# Shaping a helical minibinder against a Sphingomonas toxin

Target, a Sphingomonas toxin: MKAIVRLPRAIADLDDIWYYIAQDNPDAAFRTVQRISEATARLRDHPFSGPALEETEFRTISAPPYTIYYKVTDRSVLIVRVLHSARDVRRVSFD

Starting design, an 85-residue minibinder: GEEEEKRLVAASRKAKIPAVKRRLAFVEKAIKRIKRYKRLLEEAEGGSKAKVARLARKLRRFQALKKRLLKRLKQLLKEEAEANQ

Structure prediction before any mutation:
């Protein structure tokens, strides 16, 4: 079982998602963030369950309409980004 | 390596605290607004009992959300304090 570590950019992504939704519906904003958290929690026991993102070190899982980008280390699952699935990933920094 | 992972974990924890605080501030403002509107409807002659009931349910949900956020913030601050010992 691996630890889940949300990197600062992923935390900022989640906060931006939360805040954007919360302008109109704070309850929906919390449900969305909770749903994303539940999806990432499954990676503790199944870190390789998400398909590899070709030509990168990252894997993805879906929590529609969002895609969770992560990588697996010896001890951890690092959540790197959480982006809307329509977003052009070529224009996104994973650092 | 293990040292880089330790830095990432510390950075992660530090980033979570202000995010939770921003959410708490937003939820507190929403609760105040809902309470005010609900009171105005309750005092209005001919006010809708159905709408008051819907606002009461919404208020209870946001109060529960606030309680969960406060619990999370308390835990994060405890972990941050322990990491600094």
């Amino acid at each position: 079982m691996k630890a889940i570590v949300r990197l600062p950019r992923a935390i900022a992504d989640l906060d931006d998602i939360w805040y954007y939704i919360a302008q109109d519906n704070p309850d929906a904003a919390f449900r969305t963030v909770q749903r994303i958290s539940e999806a990432t929690a499954r990676l503790r026991d199944h870190p390789f369950s998400g398909p590899a993102l070709e030509e990168t070190e990252f894997r993805t899982i879906s929590a529609p309409p969002y895609t969770i980008y992560y990588k697996v280390t010896d001890r951890s699952v690092l959540i790197v980004r959480v982006l809307h699935s329509a977003r052009d990933v070529r224009r996104v920094s994973f650092d | 390596g293990e040292e880089e992972e330790k830095r990432l974990v510390a950075a992660s924890r530090k980033a979570k605290i202000p995010a939770v605080k921003r959410r708490l501030a937003f939820v507190e403002k929403a609760i105040k607004r809902i309470k005010r509107y609900k009171r105005l409807l309750e005092e209005a002659e001919g006010g809708s009992k159905a709408k008051v009931a819907r606002l009461a349910r919404k208020l209870r949900r946001f109060q529960a959300l606030k309680k969960r956020l406060l619990k999370r913030l308390k835990q994060l601050l405890k972990e941050e304090a322990e990491a600094n010992q």

The site ran from the target's strand residues A3, V5 and R6, with R75 and S76 nearby, across a helical surface bearing P8, I11, D15, W18, Y19, P26, D27 and F30. The binder's first helix lay along most of it, while the second met P26, D27 and F30. All structures and binding outcomes here were computed, and none was measured.

## Round 1: R23W

With R23W in the binder's first helix, predicted affinity fell. The arginine had rested against target W18, whereas the tryptophan variant could not be placed reliably. A rigid, uncharged ring probably substituted poorly for a flexible cation near target D15. The starting design was retained.

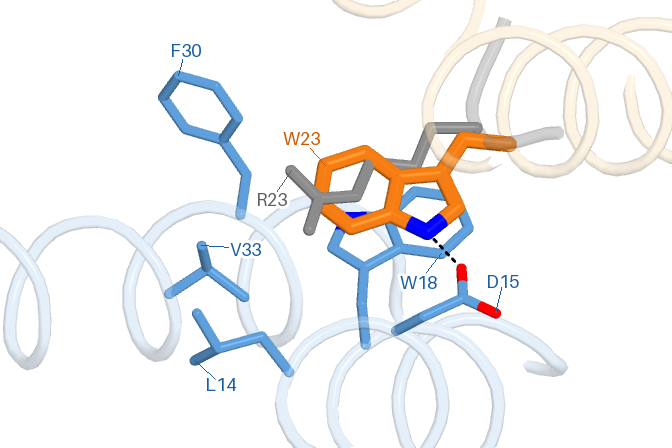
R23W near target D15 and W18, with the old side chain gray, the new one orange and target residues blue. The close-ups each come from a single predicted structure, whose polar contacts are dashed; the text follows the consensus of the predictions, so the two can differ.

## Round 2: S12A and E45K

The S12A/E45K variant's predicted grip was far looser than before, and it was discarded. Binder S12 had hydrogen-bonded to the backbone of target R6, while E45, in a loop, had made no lasting contact. No dependable pose emerged. Losing the serine hydroxyl was the likelier cause, although the two replacements were not separated.

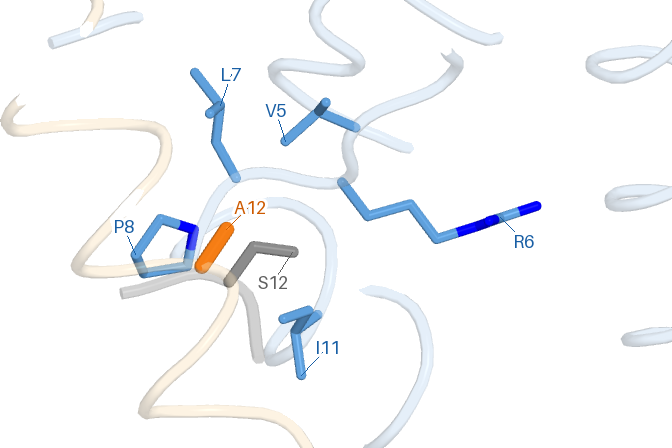
S12A beside target V5, R6 and L7.

## Round 3: A15D

Variant A15D behaved in the prediction as a severely compromised binder and was dropped. Binder A15 had nestled against target P8 and I11, but the variant's placement was uncertain. Pressing a carboxylate against these nonpolar residues would probably strip away its water without supplying a partner.

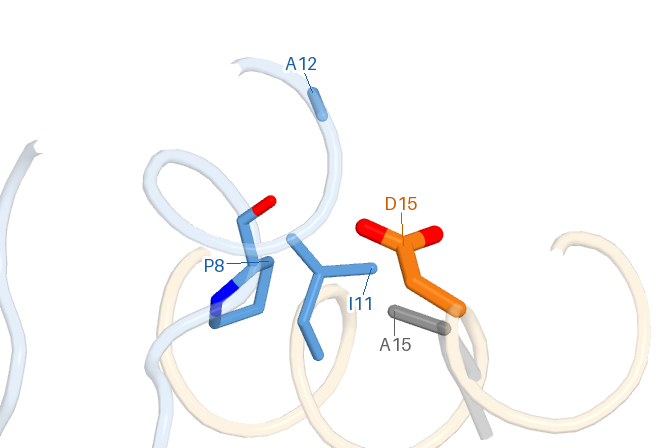
A15D near target P8 and I11, with the variant overlaid on the earlier pose.

## Round 4: S12L and R23L

In the S12L/R23L variant, predicted recognition of the target was much poorer, so the starting design stood. Leucine could supply neither the hydrogen bond from binder S12 to target R6 nor the charge that binder R23 had carried beside target W18. No convincing complex formed, and either replacement could have been responsible.

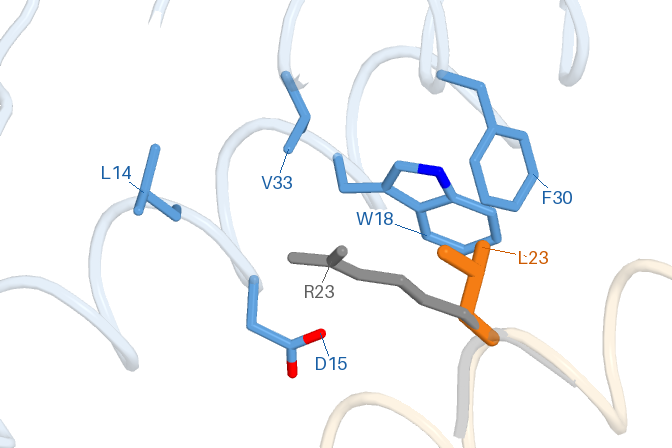
R23L near target D15 and W18, with the variant overlaid on the earlier pose.

## Round 5: R72E

R72E modified the binder's second helix, and predicted affinity rose, making this the best design so far. Neither side chain touched the target consistently, and binder A19 lost its packing against target D15. The contacts did not explain the gain, though tempering a strongly positive helix might have helped.

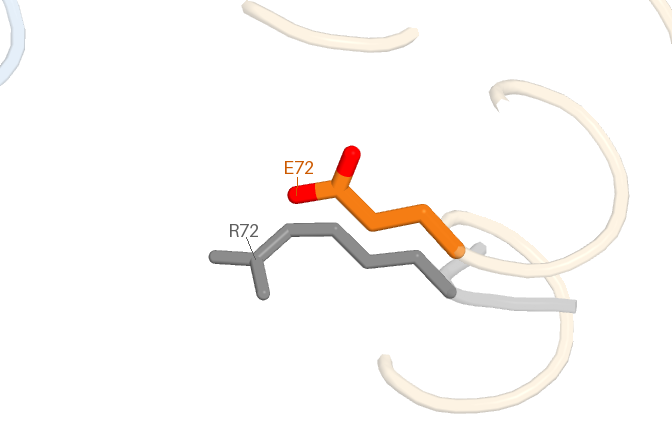
R72E, with no target residue close enough to be drawn.

## Round 6: S12D, F26I and R68E

The S12D/F26I/R68E variant was predicted to hold the target far more loosely and was set aside. Binder S12 had bonded to target R6, binder F26 had covered target W18, Y19 and A22, and binder R68 had leaned on target F30. With all three regions altered and no reliable pose, the loss could not be assigned.

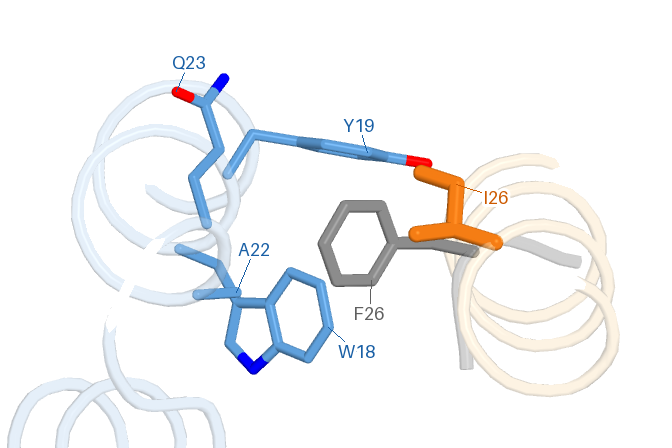
F26I near target W18, Y19 and A22, with the variant overlaid on the earlier pose.

## Round 7: K16Q, A19S and F62W

Variant K16Q/A19S/F62W behaved as an improved binder in the prediction, and all three replacements were carried forward. Binder Q16 kept the packing on target I11 without placing a positive charge near target R6. Binder S19 hydrogen-bonded to target D15, which alanine had only grazed, and W62 preserved an aromatic contact with target P26.

Elsewhere, binder R23 gained a backbone hydrogen bond with target Y19 and binder L65 reached target W18, while binder R22 stopped packing on Y19. The benefit belonged to the combination.

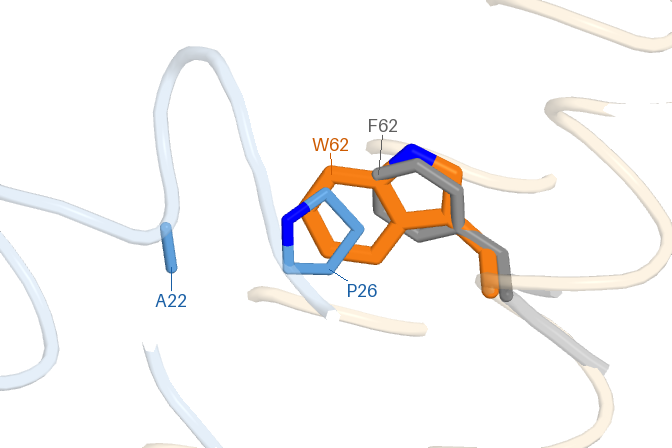
F62W beside target A22 and P26.

## Round 8: S12Y

With S12Y, modelled recognition was much poorer, and serine stayed. The tyrosine lay against target V5 and L7 but gave up the bond to the R6 backbone. Binder Q16 gained a hydrogen bond to R6, while binder A15 lost target P8. This lone replacement suggested that the position needed a small, precisely placed hydroxyl more than extra surface.

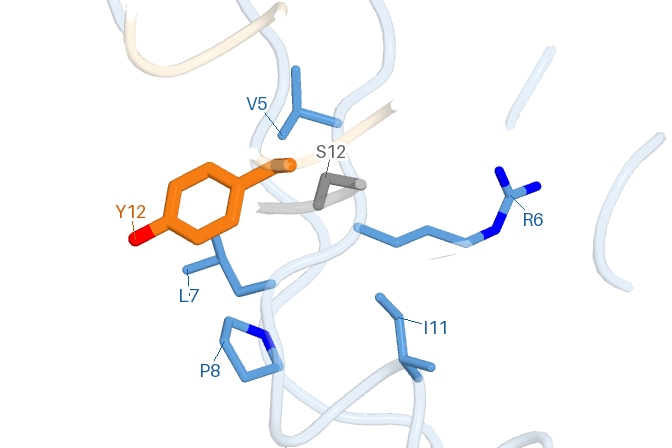
S12Y beside target V5, R6 and L7.

## Round 9: E5D, R61K and R68F

When the binder received E5D, R61K and R68F, its predicted affinity held steady, and the best design so far was unchanged. Binder position 5 traded a hydrogen bond to target S76 for packing and a salt bridge with R75. Binder K61 still paired with target D27, and F68 still touched target F30. The exchanges seemed tolerable, though opposing effects could have cancelled.

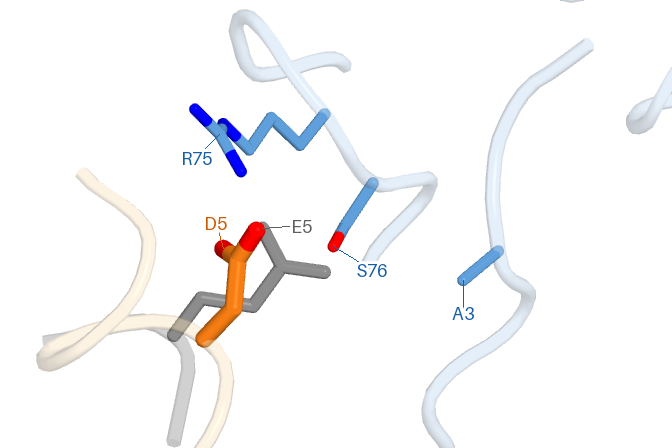
E5D near target A3, R75 and S76.

## Round 10: S19Q, R23E and F26Q

The S19Q/R23E/F26Q variant's computed grip was far looser, and it went no further. Binder S19 and R23 had both engaged target D15, the arginine through a salt bridge, while binder F26 had spread over target W18, Y19, A22 and Q23. The variant found no trustworthy pose. Plausibly, glutamate repelled D15 and glutamine covered the aromatic patch poorly.

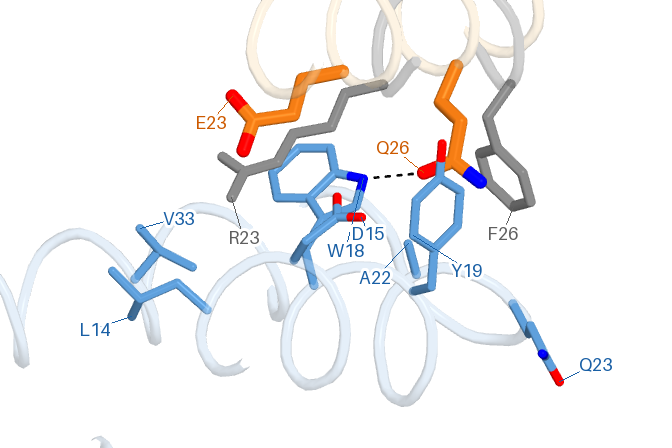
F26Q and R23E near target D15, W18 and Y19.

## Round 11: A15L and A30K

Variant A15L/A30K was predicted to be a better binder and became the best design so far. Binder A15 had by then touched only target P8, whereas leucine reached both P8 and I11. Binder K30 merely brushed target Q23. Binder L8 also met target V5, and binder E5 exchanged its bond to target S76 for packing on A3 and a salt bridge with R75.

Fuller coverage of the nonpolar patch was a reasonable explanation, consistent with the aspartate result, although A15L was not tested alone.

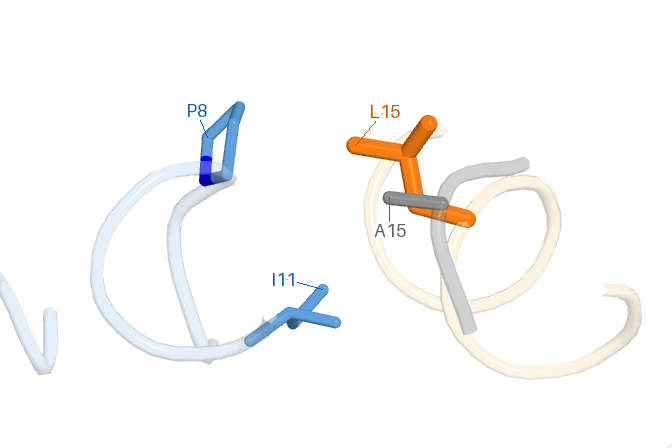
A15L beside target P8 and I11.

## Round 12: R23G, R61K and L65Y

In the R23G/R61K/L65Y variant, predicted recognition was much poorer, and nothing was adopted. The pose shifted. Binder G23 lacked arginine's links to target D15, W18 and Y19, and K61 made no persistent contact. Binder Y65 left target W18 and P26, lying against F30 and Q34 instead. Removing the arginine and enlarging the leucine might each have unseated the binder.

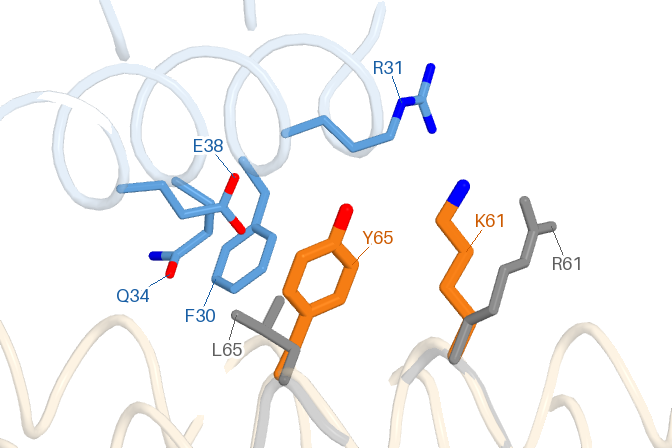
L65Y and R61K with target F30, R31 and Q34, the old binder overlaid on the new pose.

## Round 13: F26L and W62I

F26L and W62I together lowered predicted affinity and were not kept. Binder L26 still met target W18 and Y19 but lost Q23. Binder I62 lost the tryptophan's contacts with target A22 and P26, although binder K30 now touched P26. The smaller aliphatic side chains apparently covered less than the rings had.

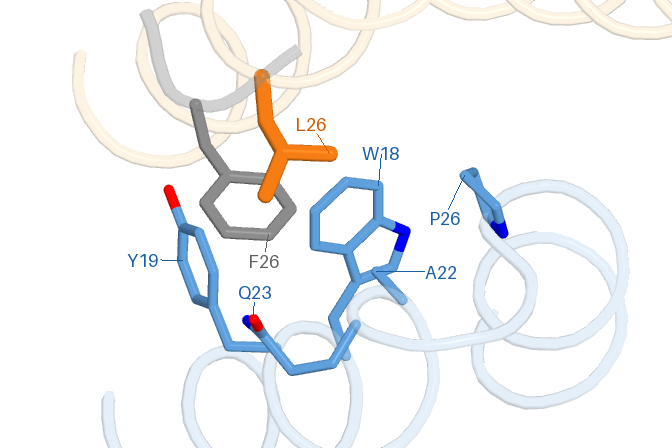
F26L beside target W18, Y19 and Q23.

## Round 14: P18K and R68K

The P18K/R68K variant's predicted grip was tighter than before, and both replacements were carried forward. Binder position 18 made no steady target contact in either form. Binder K68 rested on target F30 as arginine had, and L69 joined it, while binder F26 lost target Q23. Proline cannot donate a helical backbone hydrogen bond, so removing it might have steadied the first helix, but that effect was not isolated.

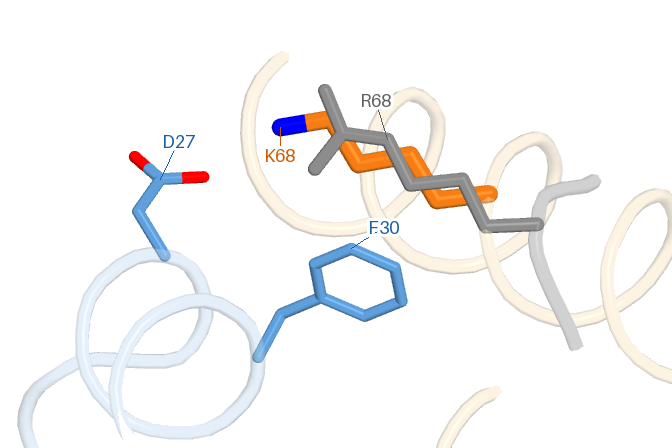
R68K near target D27 and F30.

## Round 15: R61Q

Variant R61Q was computed to bind about as well as the best design so far, which was retained. Binder R61 had hydrogen-bonded to target N25, packed on P26 and formed a salt bridge with D27. Glutamine only skimmed P26. These contacts apparently added little, perhaps because water competes well for polar groups at an interface's edge.

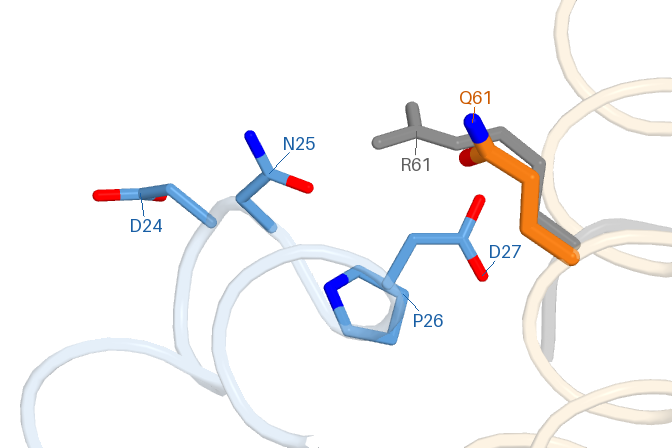
R61Q near target N25, P26 and D27.

## Round 16: Q16R and R61G

In the Q16R/R61G variant, predicted recognition was intact, but neither replacement was adopted. Binder R16 packed on target I11 and R6 despite sharing the latter's charge. Glycine abandoned the contacts of position 61, while binder K68 took up a salt bridge with target D27. Charge repulsion at position 16 therefore seemed a doubtful explanation for the gain in round 7.

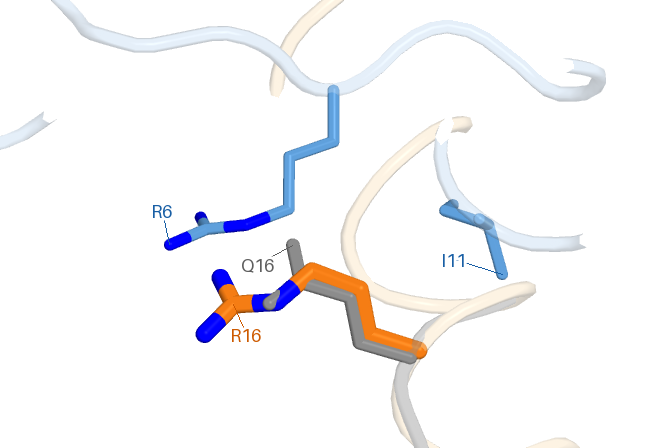
Q16R beside target R6 and I11.

## Round 17: E2I, F26L and L65I

With E2I, F26L and L65I, the binder's predicted affinity fell, and the variant was dropped. Binder I2 still touched target R75. Binder L26 kept target Y19 but lost W18, while I65 kept target P26 and exchanged W18 and F30 for D27. Binder R22 and R23 also lost their backbone hydrogen bonds with Y19. Thinner packing around W18 was a plausible cause.

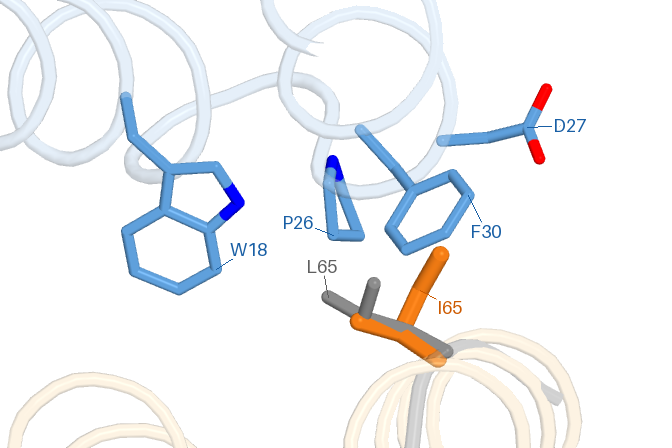
L65I near target W18, P26, D27 and F30.

## Round 18: S12Y

On this later background, the S12Y variant's modelled grip was looser than before, and serine remained. Tyrosine packed against target V5, L7 and P8 but again forfeited the bond to the R6 backbone. Binder L15 and Q16 both lost target I11. New contacts from binder E2, E5 and V9 evidently did not compensate.

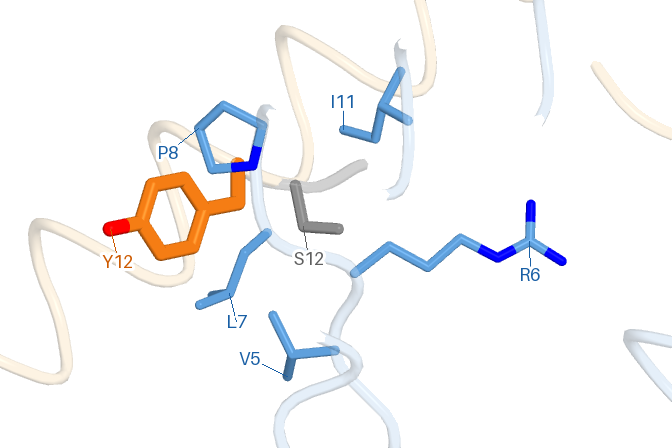
S12Y beside target V5, L7 and P8.

## Round 19: E2R and F26L

Variant E2R/F26L behaved as a weaker binder in the prediction and was not kept. Binder R2 still packed on target R75. As in round 17, binder L26 lost target W18, and binder R22 and R23 lost their backbone hydrogen bonds with Y19. The recurring pattern pointed toward F26L, although that replacement was never made alone.

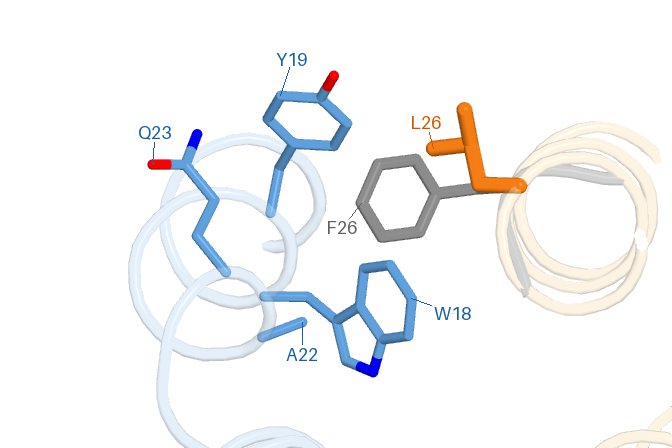
F26L beside target W18 and Y19.

## The final design

The overall best design came from round 14 and carried A15L, K16Q, P18K, A19S, A30K, F62W, R68K and R72E. It was predicted to bind far better than the starting design, with a confidently modelled interface.

Final sequence: GEEEEKRLVAASRKLQIKSVKRRLAFVEKKIKRIKRYKRLLEEAEGGSKAKVARLARKLRRWQALKKKLLKELKQLLKEEAEANQ

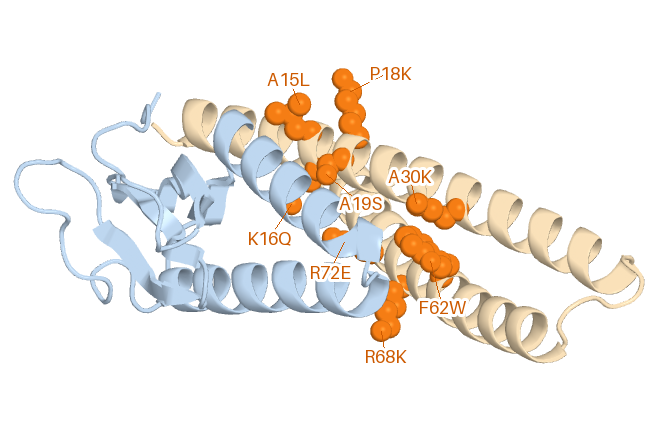
The final complex, with the target pale blue, the binder pale orange and side chains that differ from the start shown as orange spheres.

## What this target wants from a binder

Along the binder's first helix, the predictions favored serine at 12, bonded to the backbone of target R6, and a nonpolar side chain such as leucine at 15, over target P8 and I11. Arginine at 23 suited target D15 and W18, with binder S19 and R22 also engaging D15. Phenylalanine at 26 covered target W18 and Y19.

On the second helix, they favored an aromatic residue at 62 against target P26 and leucine at 65 spanning target W18, P26 and F30, though this evidence came from combined replacements. Position 61 was permissive despite its salt bridge. Away from the interface, glutamate at 72 helped, and replacing proline at 18 might have.

The predictions argued against bulk or loss of the hydroxyl at binder position 12, an acid at 15, and giving up the arginine at 23. Every variant that replaced the phenylalanine at 26 or the leucine at 65 was also predicted to bind more weakly.